The target, a bacterial phosphoribosyl transferase domain-containing protein: MLKIALLDYVPQRYMRKANFETQETDRFLLGFKAGQRFATHWATKLVSKALSQMDLTNTIIVCIPASCKRTNDRRYKRFSADVCAKCGAINGFEHIQVVGKREKVHISRKHGKQTESNVQIDSDYFQGKRVLLIDDICTTCQTANAFIEQMQAAGADVRMTLFLAKTKNYRRTKQYYN

The starting design, a 75-residue minibinder: MSSSSSDSERGKKLIRNLIKYFLEKLKKSKGGDKNDPEAQQMRAFILGALLAVISEFDEETSKEFEELLKEALKQ

The site combined strand residues of the target, including L2, I4, L7 and M160, with helical ones such as E21, F38, W42, L46 and A50. The binder's first helix lay along target E21, L7 and W42, while its second reached I4 and A50. All structures and binding outcomes here were computed, and none was tested experimentally. Each mutant was compared with the template, the best design up to that point.

Y21Q, in the first helix, was predicted to improve binding. The tyrosine had rested on target L7 and D8, whereas glutamine only grazed them and nearby T25. A smaller polar side chain may have suited this partly polar spot, and the mutant became the template.

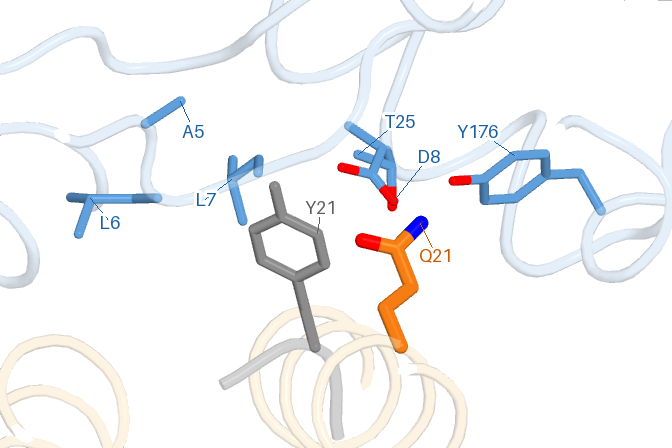
Y21Q near target L7, D8 and T25, with the old side chain in gray, the new one in orange and target residues in blue. In every panel, a dashed line is a polar contact in that particular model; a bond that most other predictions lack is treated as absent in the text.

D7G, near the start of that helix, made no appreciable difference to predicted binding. Aspartate and glycine alike only brushed target F38 and W42, so the template stayed as it was.

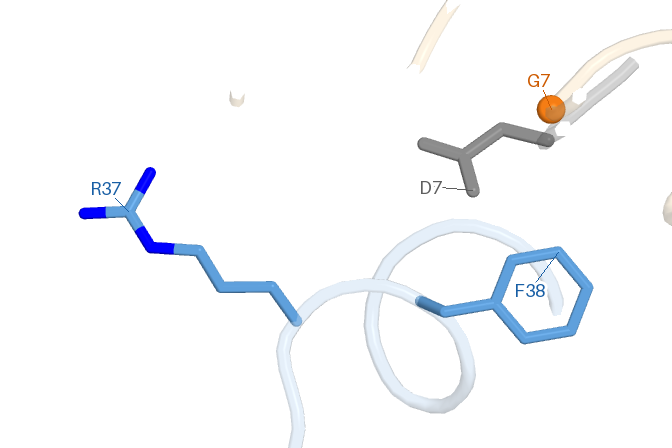
D7G beside target R37 and F38.

F45V, in the second helix, also left expected affinity about level. Valine kept contact with target I4, A50 and M54 but gave up Q53 and M160. This greasy pocket apparently did not require an aromatic ring, though valine was not kept.

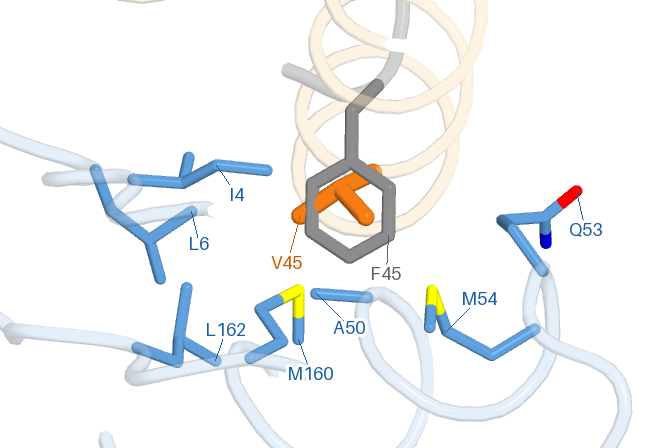
F45V among target I4, A50, Q53, M54 and M160.

E24R with F45L gave a predicted gain. On the first helix, arginine replaced an acid, forming a salt bridge to target E21 and a hydrogen bond to Q175. Leucine fitted against target I4, A50, L51 and M160, though it lost a backbone hydrogen bond to Q53. Either charge pairing or pocket fit could have been responsible, and both mutations entered the template.

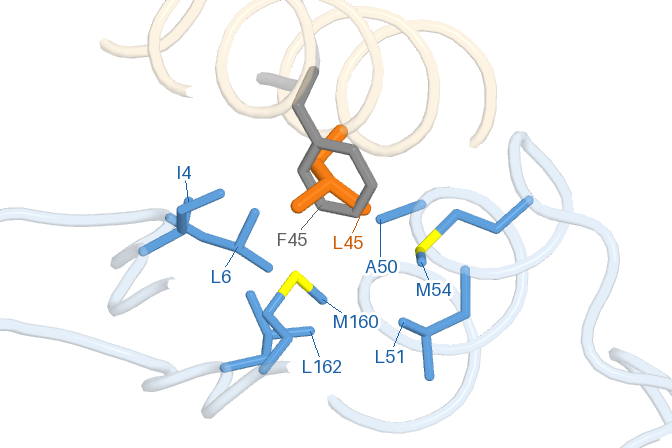
F45L among target I4, A50, L51 and M160.

The second-helix pair A44K and A52F was computed to be unfavorable. Position 44 hardly reached target Q53 as either residue. The alanine at 52 had nestled against target L46 and K49, but phenylalanine met only K49, hinting that the ring was too bulky to sit as close. Both were dropped.

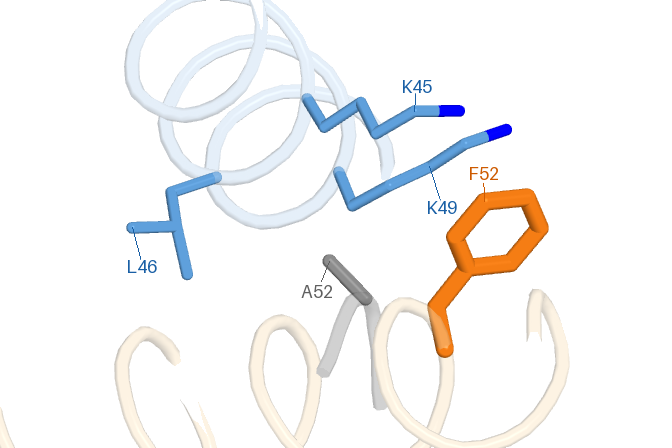
A52F near target K45, L46 and K49.

F22W with G48W was predicted to impair binding severely. The binder's F22 had lain against target L6, L7 and L46; tryptophan kept the last two and hydrogen-bonded to the L6 backbone. The other tryptophan leaned on target Q53, where glycine had made little contact. Binder N17 and Q21 lost hydrogen bonds, suggesting that the added bulk disturbed the first helix's seating.

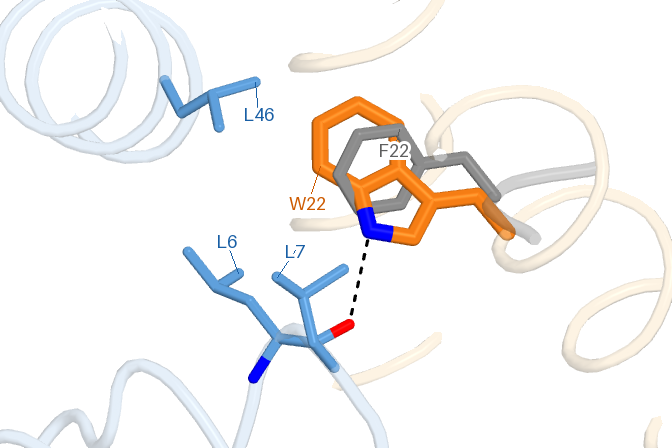
F22W against target L6, L7 and L46.

K28Q was computed to be neutral and was left out. Both lysine and glutamine only skimmed target Q175, so the charge at this peripheral position seemed to matter little.

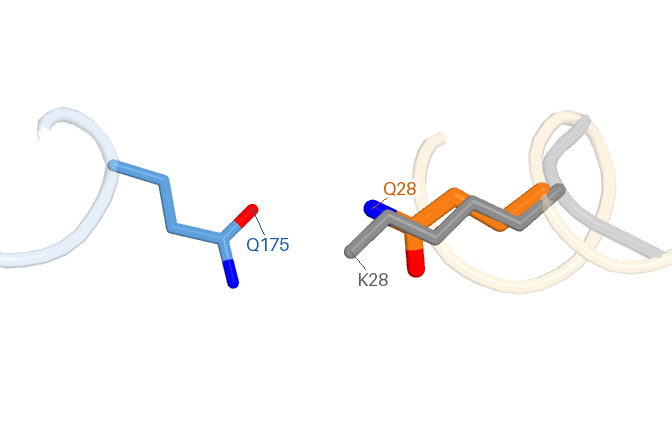
K28Q beside target Q175.

The mutant carrying E38S and E56D was expected to be a weaker binder. Serine gave up most of glutamate's contact with target L2. Aspartate at 56 kept the salt bridge to target K45 and added one to K49, but no longer rested on W42. Shortening these second-helix side chains may have cost more in packing than the extra charge pair returned.

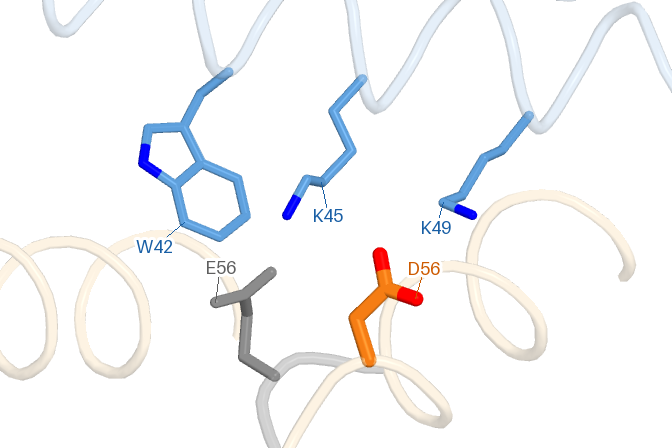
E56D near target W42, K45 and K49.

L18H, in the first helix, left predicted binding essentially unchanged. Leucine had touched target L7 and L46. Histidine traded L46 for T25, F28 and W42, hydrogen-bonding to T25 and W42, while binder Q21 lost its own bond to T25. The exchanges may have canceled out, and leucine stayed.

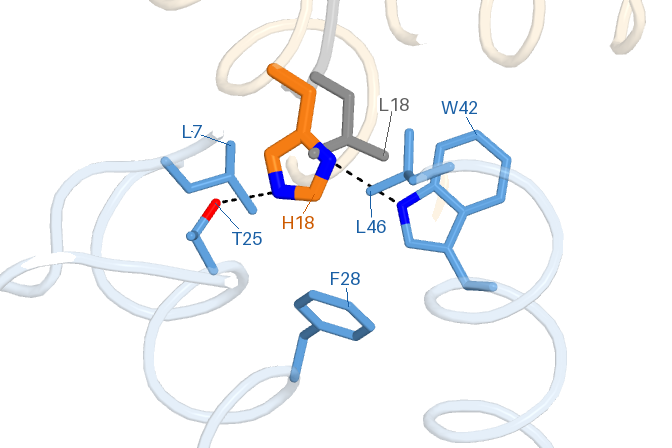
L18H among target L7, T25, F28, W42 and L46.

Combining D7A and E38Q brought a predicted loss. Position 7 remained at the fringe of target F38, while glutamine at 38 kept the contact with target L2 and added a hydrogen bond to the K3 backbone. These local contacts did not explain the result, although binder N17 and Q21 again lost hydrogen bonds.

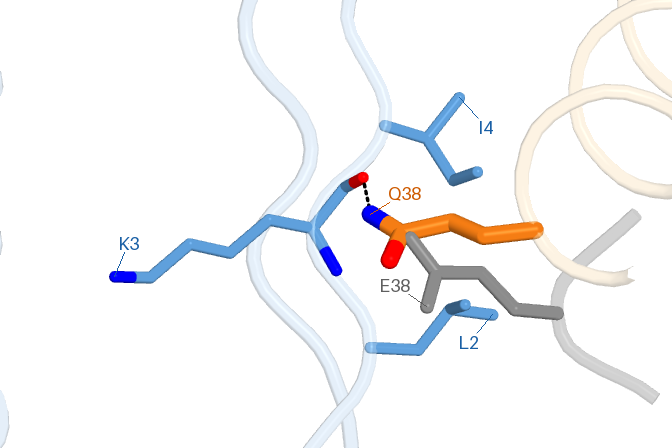
E38Q beside target L2, K3 and I4.

L45A with E56Q was expected to reduce affinity sharply. Alanine scarcely reached the pocket that leucine had filled between target I4, A50, L51 and M160. Glutamine replaced the salt bridge to target K45 with a hydrogen bond and lost contact with W42. An underfilled pocket and a missing charge were both plausible causes.

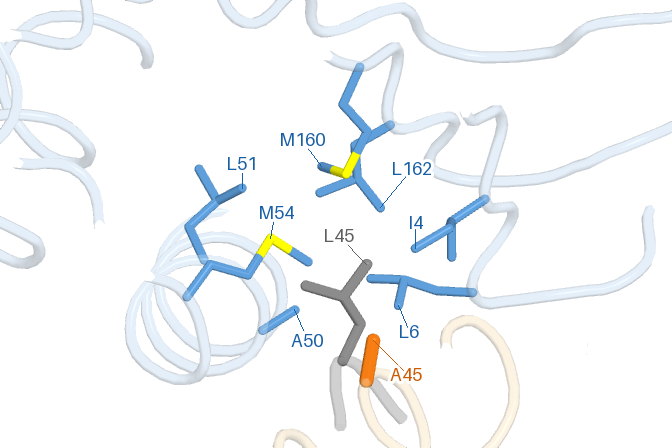
L45A among target I4, A50, L51 and M160.

F22L and K25A together produced a large predicted loss. Leucine still met target L6 and L7 but fell short of L46. The lysine had laid its long chain over target L6 and L7 and paired its charge with D8, and alanine kept none of this. Both mutations thinned the first helix's hold on the same stretch, so their effects could not be separated.

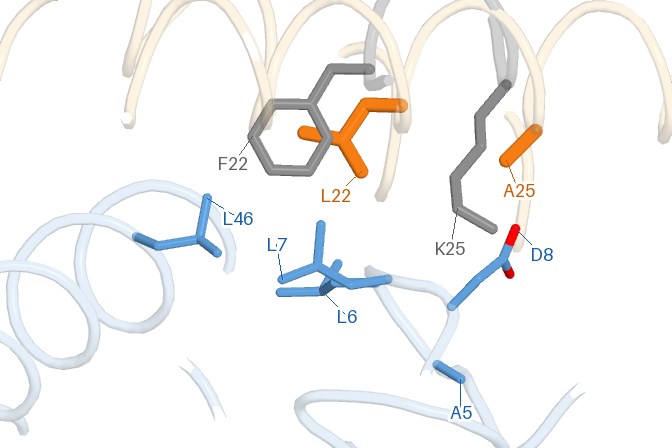
F22L and K25A near target L6, L7, D8 and L46.

A52Y on its own was computed to be strongly unfavorable. Like phenylalanine earlier, tyrosine touched target K49 but not L46. The binder also shifted, pulling its L18 off target L46 and its L45 off A50. This single mutation strengthened the case that position 52 had little room for a ring.

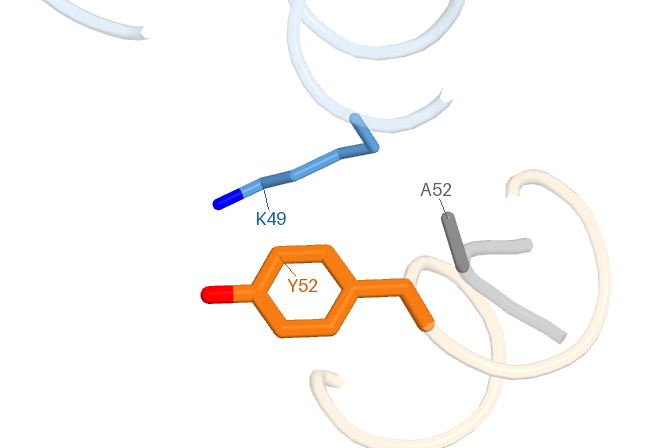
A52Y beside target K49, with the old binder laid onto the new pose.

With K13M, expected affinity held roughly steady. Methionine kept the first-helix lysine's contact with target F20 and extended to E24, but the extra packing evidently counted for little, and it was not adopted.

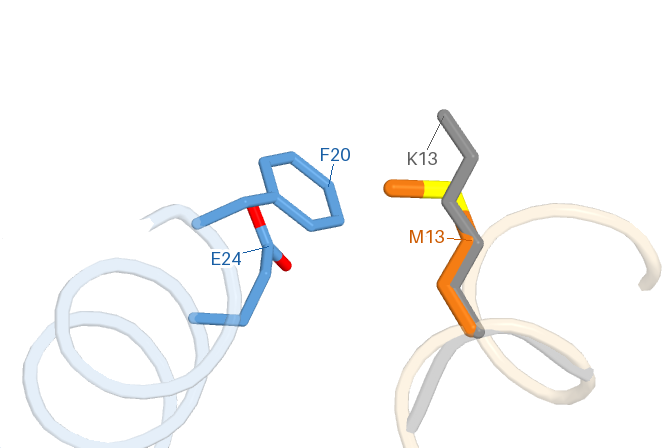
K13M against target F20 and E24.

K13R with N17A was expected to enhance affinity. Arginine also spanned target F20 and E24 and, unlike methionine, formed a salt bridge with E24, despite approaching the positive R27. Alanine gave up asparagine's hydrogen bonds to target E21 and T25 and sat against F20, E21 and E24. The charge pair or the compact fit may have helped, and the asparagine's bonds proved dispensable here. This mutant became the template.

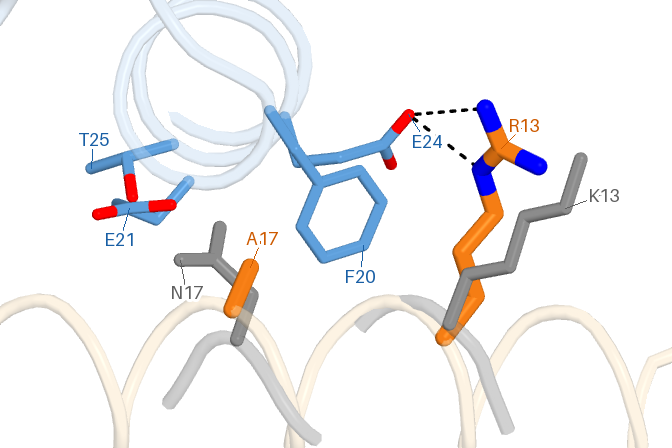
K13R and N17A near target F20, E21, E24 and T25.

I15L with Q41N was predicted to bind about as well as the template, which was retained. Leucine leaned on target W42 as isoleucine had, while asparagine in the second helix exchanged target I4 for L2 and M160. Both conservative swaps appeared to be tolerated.

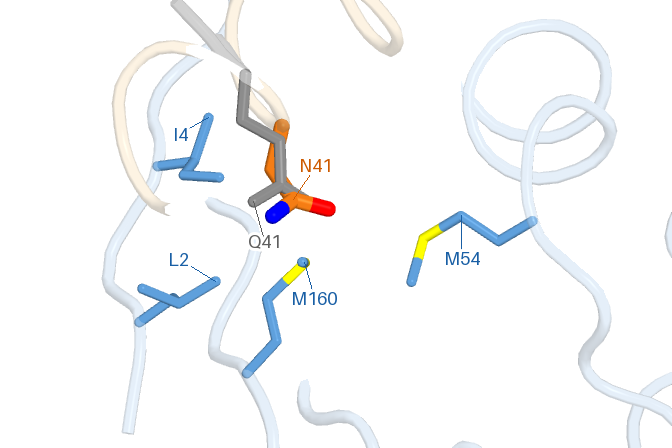
Q41N among target L2, I4, M54 and M160.

K12A with I15G was computed to be favorable, and both were kept. Position 12 had no lasting target contact before or after, and glycine surrendered most of isoleucine's contact with target W42. Meanwhile, binder L18 gained contact with W42, and Q21 reached target L7 and hydrogen-bonded to T25. Removing bulk may have let the helix settle differently, but the contacts offered no firm explanation.

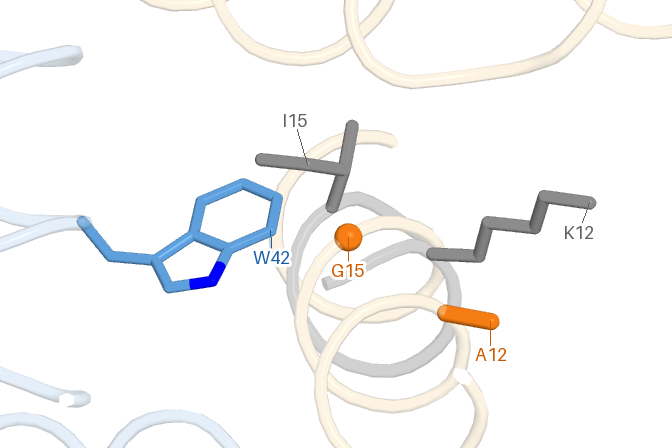
I15G and K12A, shown with target W42.

That mutant was the best overall, carrying K12A, K13R, I15G, N17A, Y21Q, E24R and F45L. It was expected to be a much stronger binder than the starting design, and its interface was modelled with confidence.

The final design: MSSSSSDSERGARLGRALIKQFLRKLKKSKGGDKNDPEAQQMRALILGALLAVISEFDEETSKEFEELLKEALKQ

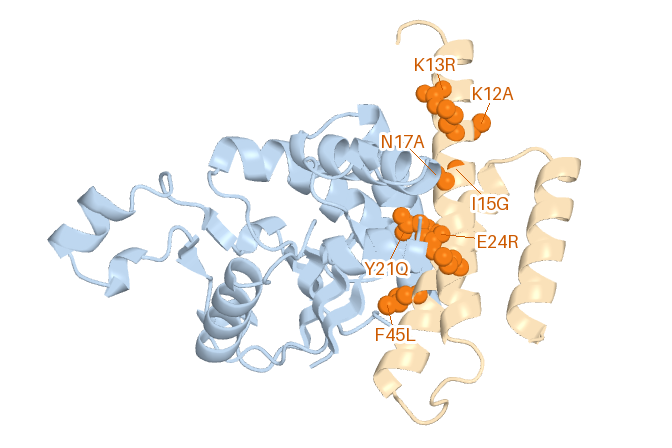
The final complex, with the target in pale blue, the binder in pale orange and side chains that differ from the start as orange spheres.

For this target, the predictions favored a hydrophobic center flanked by complementary charges. On the binder's first helix, L14 and L18 covered target W42, and F22 bridged L6, L7 and L46. On the second, position 45 suited a substantial nonpolar side chain in the pocket formed by target I4, A50, L51 and M160, with leucine in the best design. Around this center, the favored binder placed R13, R24 and K25 against target E24, E21 and D8, and its E56 against target K45. It also had glutamine at 21 to hydrogen-bond with target T25, and small residues at 15, 17 and 52.

The clearest thing to avoid was an aromatic ring at binder position 52. The predictions also went against mutants that resized F22, cut L45 or K25 to alanine, or replaced E38 or E56, though each of those mutations was tested only with a partner. Extra contacts alone, including new hydrogen bonds and salt bridges, did not guarantee a predicted gain.